# Fitting a minibinder to a Thermococcus nucleotidyl transferase domain

How can a small protein cover exposed aromatic rings while also accommodating the positive and negative charges around them? That is the problem at this site on the polymerase nucleotidyl transferase domain-containing protein of Thermococcus barophilus, where a helix bearing tryptophan, tyrosines and arginines leads into an acidic loop and a strand.

Target sequence: MLEEVKRIILEESSKLGITVENVILFGSRARGNYRKDSDWDILIIVKEPLSRTEYRELWRRIYEKVELPADILIVSKKDFEKLKGLKGYVYYYASKEGVKI

Starting minibinder, 66 residues: NRPPTRRERRMLAAMDDFFLDYAPGIPGGGRYYWRFRRAVKANDFRRALRTTRAFRRFVARYLAAQ

The predicted pose of the binder on its target:
């Protein structure tokens, strides 16, 4: 299930020339306190900042193929490192509870 | 479900553009888009429209909280 999601992410990123550093599962699914219908919170860390066009296109392509209810965010490594210390932000929780998939 | 009409296809395209403008930048927005894409795949126009309306309310709440 998550292996297929990761495969889709890596494949679509490669087609657009986008380098993925990490794919992280976070939120209730990573904590193990989820309901059957809980979304899968996924953070994609990319090497270089994406243009708005690149972000929209990669994001759209992933959702066209992903079969589980996912909430996908994409961030550059630089921005992730900057933002992960800000309590209350998704990047903080991804850094604390996230699981590399 | 029957294929969408020409009018419905135009509406779905406009809905898709709205999702792509707002959903990627908002935590939680992706679940609405996933639901929307599932409804489109199933030729379920009513569900696609319901999902888009729910997403618009979600966006409004998010923006009000900024």
């Amino acid at each position: 299930m998550l292996e297929e999601v990761k495969r889709i992410i890596l494949e679509e990123s490669s087609k657009l020339g986008i380098t993925v550093e990490n794919v992280i599962l976070f939120g209730s699914r990573a904590r193990g306190n989820y309901r059957k219908d809980s979304d899968w919170d996924i953070l994609i860390i990319v090497k270089e900042p994406l243009s708005r066009t690149e972000y929209r296109e990669l994001w759209r392509r992933i959702y066209e193929k992903v079969e589980l209810p996912a909430d996908i965010l994409i961030v550059s490594k630089k921005d992730f490192e900057k933002l992960k210390g800000l309590k209350g932000y998704v990047y903080y929780y991804a850094s604390k509870e996230g699981v590399k998939i | 479900n029957r294929p969408p009409t020409r009018r419905e296809r135009r509406m779905l395209a406009a809905m898709d553009d709205f999702f792509l403008d707002y959903a990627p930048g908002i935590p939680g927005g992706g679940r609405y888009y996933w639901r929307f894409r599932r409804a489109v795949k199933a030729n379920d126009f009513r569900r696609a429209l319901r999902t888009t309306r729910a997403f618009r309310r979600f966006v409004a709440r998010y923006l009000a909280a900024q």

Every structure and outcome here is a computed view of the interface, not a laboratory measurement. Each design is made from the best so far, called the reference, and compared with it. Replaced residues belong to the binder, and the partners they contact belong to the target.

## 1. Leucine 20 to isoleucine

Leu20, in the binder's first helix, rests against target Trp59 and Arg60. What verdict would you give isoleucine here?

Neutral; predicted binding is about flat, and the reference stays. Ile20 keeps these partners and adds Arg56, while binder Asp16 and Lys41 form salt bridges with target Arg60 and Glu67. The extra contacts bring no clear benefit.

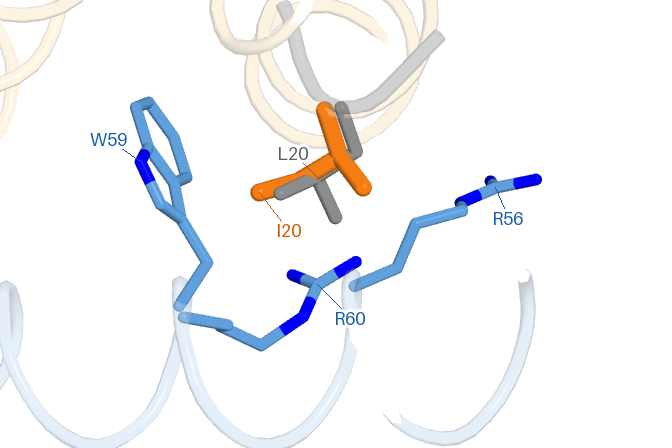
Leucine 20 to isoleucine beside target Arg56, Trp59 and Arg60, with the old side chain gray, the new one orange and target residues blue. The close-ups each come from a single predicted structure, whose polar contacts are dashed; a bond that most other predictions lack is treated as absent in the text.

## 2. Tryptophan 34 to phenylalanine

Trp34, in the second helix, lies against target Tyr63, Glu67, Leu68 and Pro69 and hydrogen-bonds to the backbone of Val66 and Leu68. How does phenylalanine change predicted affinity?

It probably raises it, and this design becomes the reference. Phe34 gives up the hydrogen bonds but keeps the packing and extends it to Val66. Binder Asp17 also pairs with target Arg56. The smaller, nonpolar ring may fit this loop more comfortably.

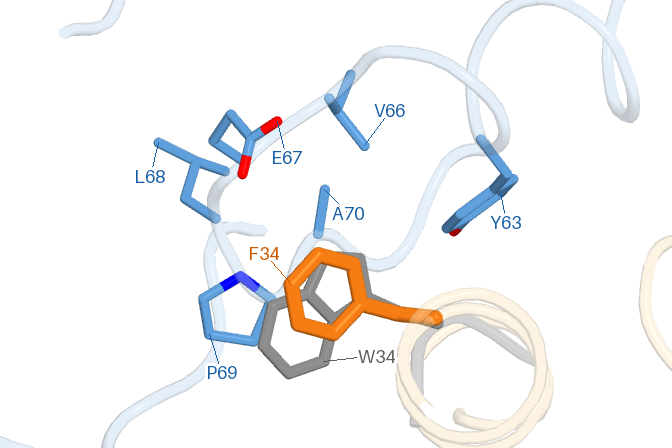
Tryptophan 34 to phenylalanine with target Tyr63 and Val66 through Ala70.

## 3. Lysine 41 to tyrosine

Lys41, in the second helix, leans on target Glu64 and hydrogen-bonds to its backbone. Does tyrosine send predicted binding up, down or leave it flat?

Down, so Lys41 stays. Tyr41 only grazes Glu64, and binder Asp17 loses its bridge to Arg56, although binder Pro27 gains contact with Leu73. A flexible, positive side chain probably suits this acidic helix end better than a rigid ring.

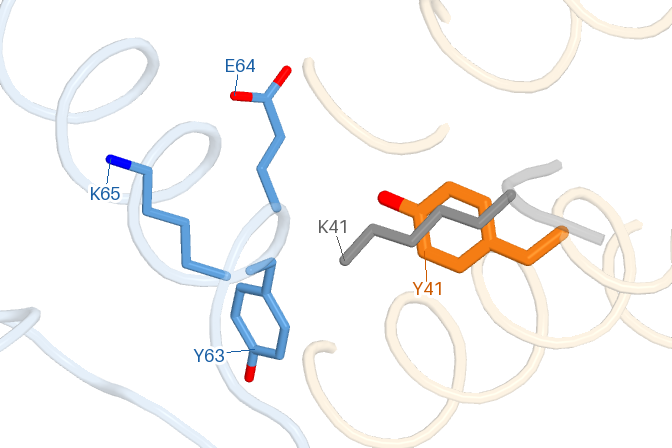
Lysine 41 to tyrosine near target Tyr63, Glu64 and Lys65.

## 4. Proline 24 to leucine

Pro24, in the loop between the binder's first two helices, sits against target Tyr55 and Trp59. True or false: with leucine here, the design is expected to bind less well than the reference.

False; it is predicted to bind about as well, and the replacement is not kept. Leu24 additionally reaches Arg56, and binder Pro27 meets Leu73 and Val90. Either nonpolar residue seems able to cover the aromatic rings in this setting.

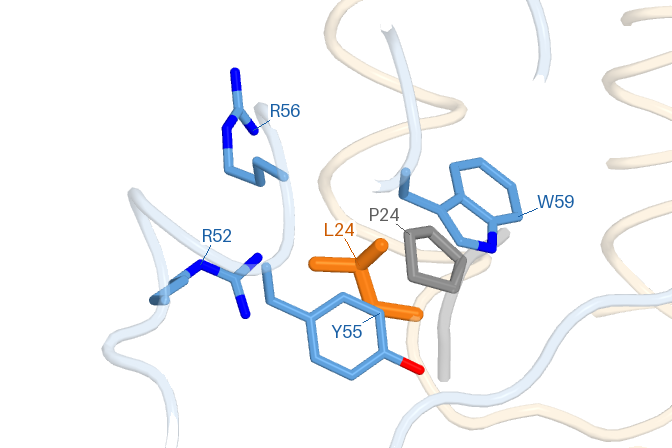
Proline 24 to leucine with target Arg52, Tyr55, Arg56 and Trp59.

## 5. Leucine 20 to valine

In the reference, Leu20 contacts target Trp59 and Arg60 and makes a backbone hydrogen bond to Arg56. Is predicted binding diminished with valine?

No; it is enhanced, making this the reference. Val20 loses the hydrogen bond but nestles against Arg56, Trp59 and Arg60. Binder Asp16 and Asp17 gain salt bridges to Arg60, perhaps because the shorter side chain lets them approach.

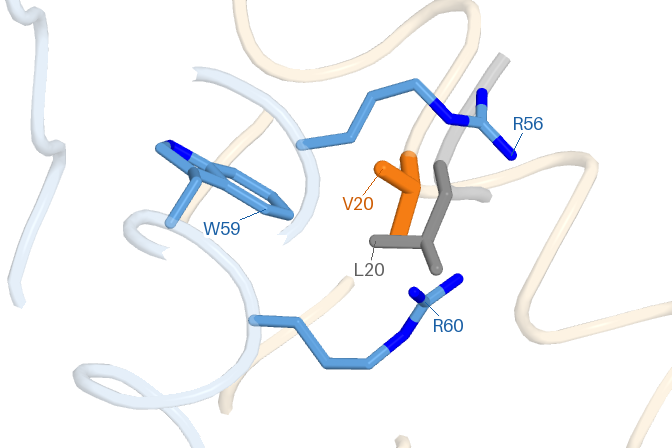
Leucine 20 to valine with target Arg56, Trp59 and Arg60.

## 6. Proline 27 to aspartate

Pro27, in the binder's loop, just brushes target Asp71. Is the design with aspartate expected to be a worse binder than the reference?

Yes, it is predicted to bind worse, and Pro27 remains. Asp27 puts a negative charge near target Asp41 and Asp71, so repulsion is a likely cause. Losing proline's backbone constraint may also matter.

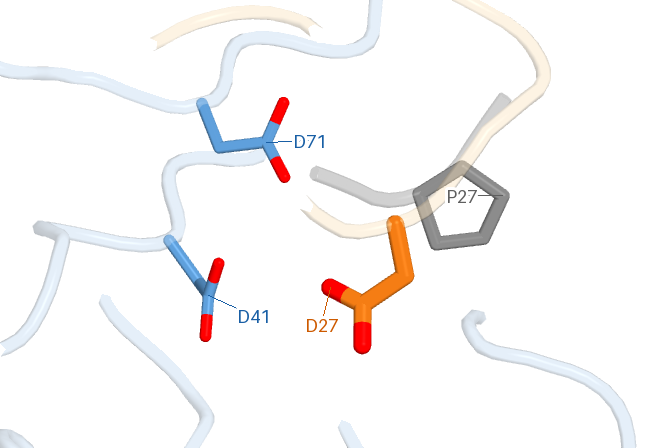
Proline 27 to aspartate near target Asp41 and Asp71.

## 7. Arginine 37 to lysine

Arg37, in the second helix, forms a salt bridge with target Glu64. What verdict would you give lysine?

Neutral; computed binding hardly moves, so Arg37 stays. Lys37 preserves the bridge and also lies against Glu64. Positive charge appears to matter more than which side chain carries it.

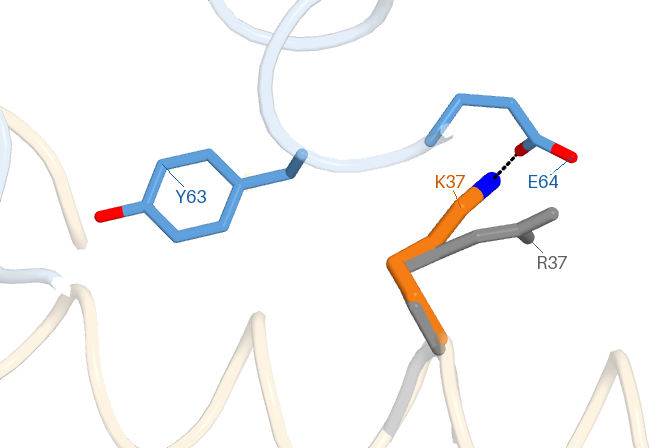
Arginine 37 to lysine beside target Tyr63 and Glu64.

## 8. Aspartate 17 to asparagine, phenylalanine 34 to histidine, lysine 41 to arginine

Asp17, in the first helix, pairs with target Arg56 and Arg60. Phe34 covers Tyr63 and Val66 through Pro69, and Lys41 bonds to the Glu64 backbone. How do these replacements change predicted affinity?

They probably lower it greatly, and none is kept. Asn17 offers Arg60 a hydrogen bond in place of salt bridges. His34 bonds to the Glu67 backbone but loses Val66 and Leu68, while Arg41 only skims Tyr63 and Glu64. Lost charge pairing and poorer nonpolar coverage could both contribute, but the effects cannot be separated.

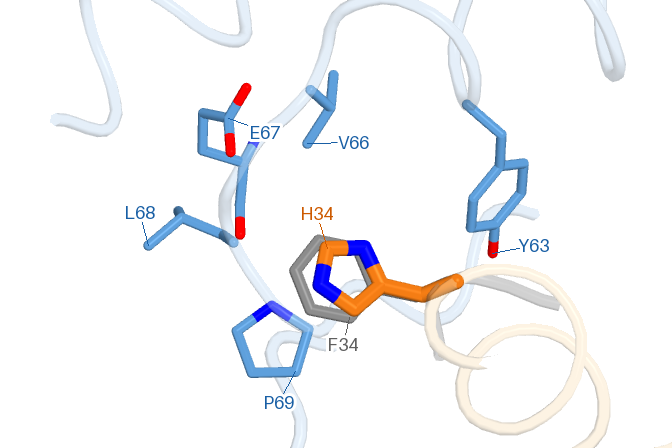
Phenylalanine 34 to histidine with target Tyr63 and Val66 through Pro69.

## 9. Aspartate 16 to tryptophan, proline 24 to tryptophan, lysine 41 to aspartate

Asp16, in the first helix, pairs with target Arg60, Pro24 touches Tyr55 and Trp59, and Lys41 bonds to the Glu64 backbone. Up, down or flat for predicted binding?

Far down, and the reference stands. The design has no reliably modelled placement, so its contacts are unknown. Bulky rings may crowd the target helix, and Asp41 on the binder may repel target Glu64, but no single replacement can be blamed.

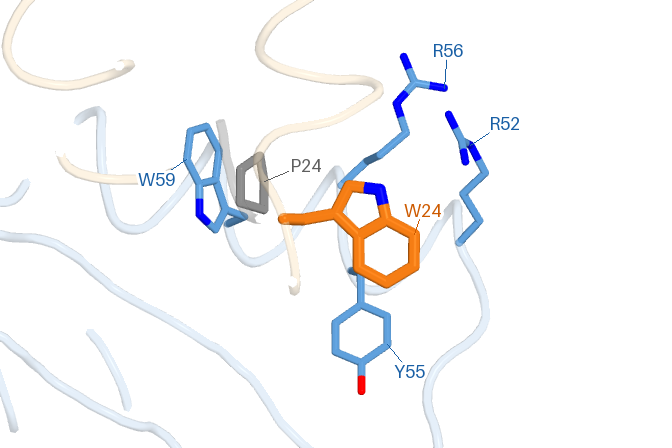
Proline 24 to tryptophan with target Arg52, Tyr55, Arg56 and Trp59.

## 10. Valine 20 to leucine, proline 24 to leucine, arginine 31 to serine

Val20 touches target Arg56, Trp59 and Arg60, and Pro24 touches Tyr55 and Trp59. Arg31, in the second helix, lies against Asp39 and forms a salt bridge with it. True or false: this design is expected to bind less well than the reference.

False; it is predicted to bind far better and becomes the reference. Leu20 keeps valine's partners and regains the backbone bond to Arg56. Leu24 spans Arg52, Tyr55, Arg56 and Trp59, and Ser31 hydrogen-bonds to Asp39.

Binder Asp21 trades its salt bridge with Arg52 for a backbone hydrogen bond, Gly25 makes a backbone bond to Tyr55, and Pro27 meets Val90. Binder Asp16 and Asp17 release Arg60. The loop appears to seat more closely. Leu24 alongside Leu20 was neutral in design 4, which suggests that Ser31 contributes, alone or in combination.

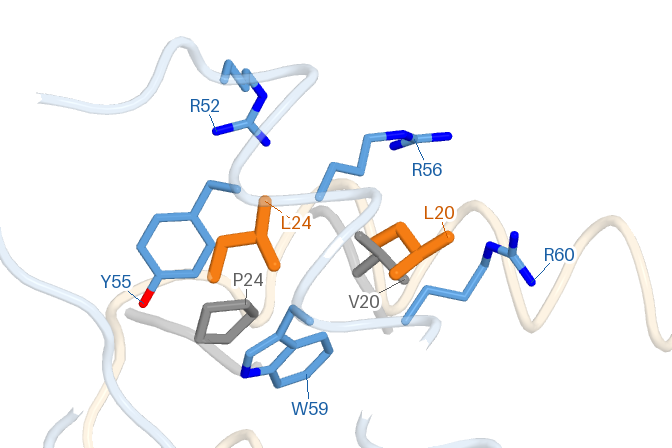
Valine 20 to leucine and proline 24 to leucine with target Arg52, Tyr55, Arg56, Trp59 and Arg60.

## 11. Glycine 25 to methionine, arginine 38 to asparagine, lysine 41 to tyrosine

Gly25, in the loop, makes a backbone bond to target Tyr55. In the second helix, Arg38 pairs with Glu67, and Lys41 rests on Glu64 and bonds to its backbone. Is predicted binding diminished by these replacements?

Yes, severely, and all are discarded. No trustworthy arrangement of the complex emerges. Methionine may crowd the loop, while the other replacements remove positive charge facing glutamates. Tyr41 was unfavorable alone, but its share here is unknown.

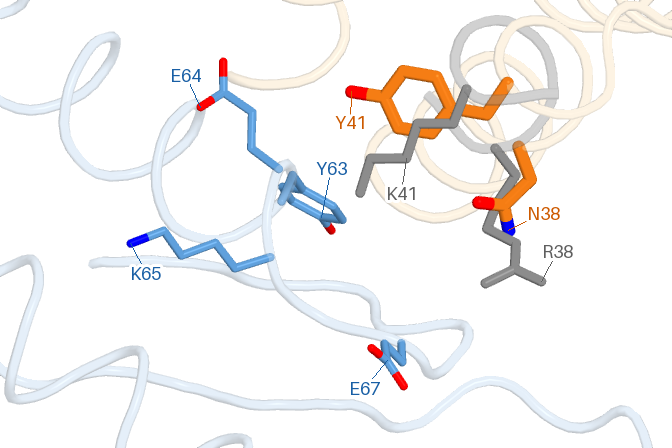
Lysine 41 to tyrosine and arginine 38 to asparagine with target Tyr63, Glu64, Lys65 and Glu67.

## 12. Proline 27 to isoleucine

Pro27 now rests against target Val90. Is the design with isoleucine expected to be a worse binder than the reference?

Yes, it is predicted to bind far worse, so proline stays. Ile27 still touches Val90, but binder Gly25 loses its bond to Tyr55 as Asp21 regains a salt bridge with Arg52. Since both charged and nonpolar replacements do poorly here, proline probably helps shape the loop.

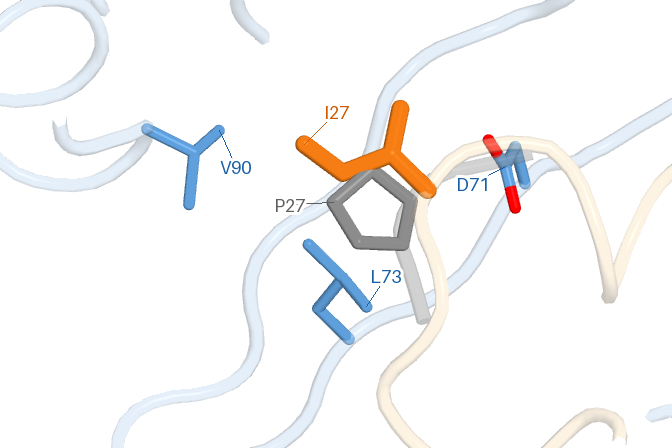
Proline 27 to isoleucine near target Asp71, Leu73 and Val90.

## 13. Leucine 24 to proline, lysine 41 to leucine, asparagine 43 to histidine

Leu24 covers target Arg52, Tyr55, Arg56 and Trp59, and Lys41 holds Glu64. Asn43, in a later loop, has no consistent partner. What verdict would you give these replacements?

Unfavorable; predicted binding falls sharply, and the reference is unchanged. Pro24 makes a backbone bond to Tyr55 but rests only on Tyr55 and Trp59. Neither Leu41 nor His43 holds a lasting contact. Binder Asp21, Gly25 and Pro27 lose their links to Arg52, Tyr55 and Val90, respectively. Both the loop and the second helix seem to loosen, though their shares cannot be separated.

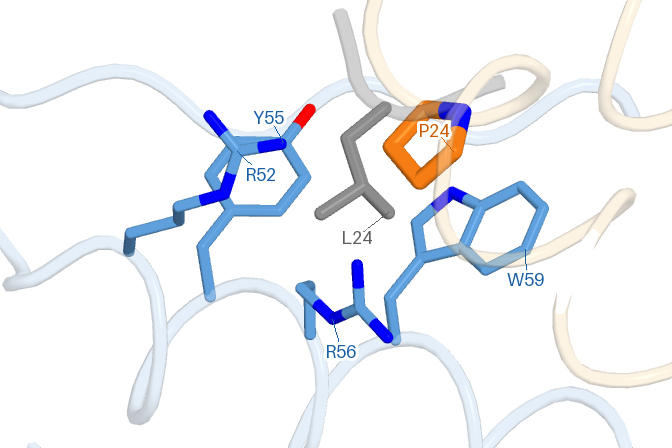
Leucine 24 to proline with target Arg52, Tyr55, Arg56 and Trp59.

## 14. Leucine 20 to isoleucine

Leu20 now lies against target Arg56, Trp59 and Arg60, with a backbone bond to Arg56. How does isoleucine change predicted affinity in this setting?

It probably lowers it greatly, so Leu20 stays. Ile20 keeps the packing but loses the hydrogen bond. Binder Asp17 loses its bridge to Arg56, and Lys41 no longer leans on Glu64. Isoleucine was neutral earlier and valine helped, so branching near the backbone may be costly only in the present fit.

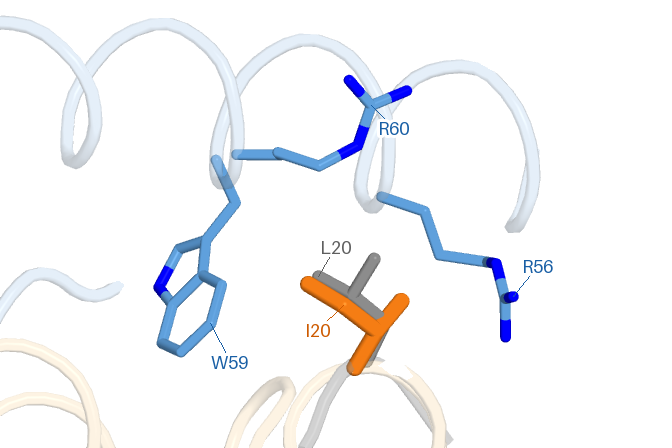
Leucine 20 to isoleucine with target Arg56, Trp59 and Arg60.

## 15. Leucine 24 to isoleucine

Leu24 stretches across target Arg52, Tyr55, Arg56 and Trp59. Up, down or flat for predicted binding with isoleucine?

Far down, and leucine is retained. Ile24 misses Arg52, and binder Gly25 loses its bond to Tyr55 while Asp21 regains the Arg52 salt bridge, as in design 12. Leucine's reach and shape seem to support the loop's present seating.

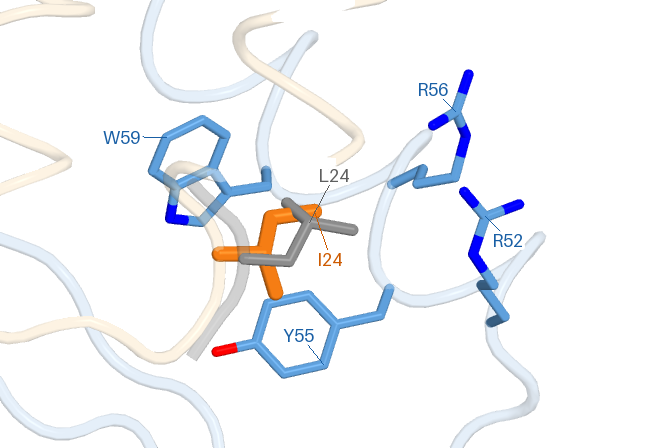
Leucine 24 to isoleucine with target Arg52, Tyr55, Arg56 and Trp59.

## 16. Tyrosine 33 to tryptophan

Tyr33, in the second helix, lies against target Trp59 and Tyr63. True or false: with tryptophan, the design is expected to bind less well than the reference.

True; it is predicted to bind far less well, and Tyr33 stays. The binder cannot be placed with any certainty. The larger ring may not fit among the target's aromatics, but there are no dependable contacts to confirm this.

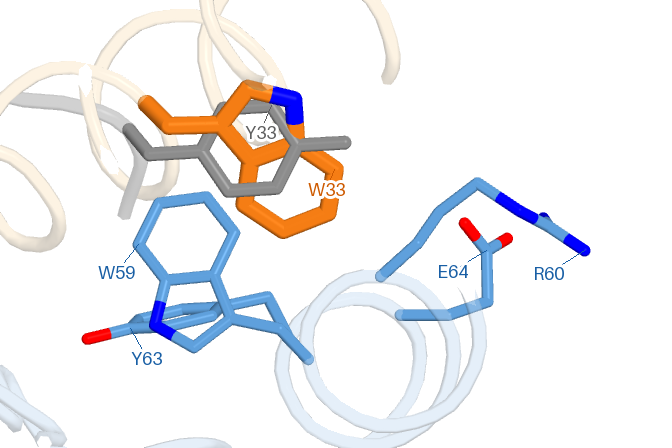
Tyrosine 33 to tryptophan, laid onto the reference's pose, with target Trp59, Arg60, Tyr63 and Glu64.

## What this target wants from a binder

Design 10 is the best overall, with a confidently modelled interface and far better predicted binding than the start. It carries proline 24 to leucine, arginine 31 to serine and tryptophan 34 to phenylalanine, with position 20 back at leucine.

Final sequence: NRPPTRRERRMLAAMDDFFLDYALGIPGGGSYYFRFRRAVKANDFRRALRTTRAFRRFVARYLAAQ

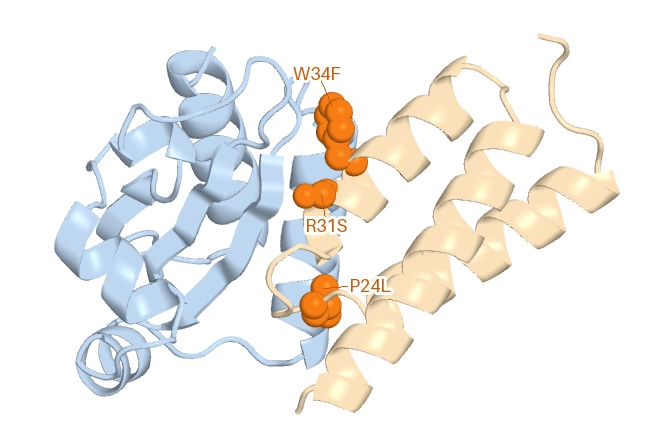
The final complex, with the target pale blue, the binder pale orange and side chains that differ from the start as orange spheres.

The predictions favor a closely fitted nonpolar center. Binder Leu20, Ala23 and Leu24 cover the target helix around Trp59, Tyr33 meets Trp59 and Tyr63, and Phe34 covers Tyr63 and the following loop. The binder's own loop keeps Pro27 against target Val90, while the backbones of Gly25, Gly28 and Gly30 reach Tyr55 or Asp71.

Around this center, they favor complementary polar groups: binder Asp17 and Asp21 facing Arg56, Ser31 facing Asp39, a positive residue at 37 and Lys41 facing Glu64, and Arg38 facing Glu67. In the final setting they disfavor isoleucine at 20, 24 or 27 and tryptophan at 33. Earlier designs also argue against negative charge at 27 and tyrosine at 41.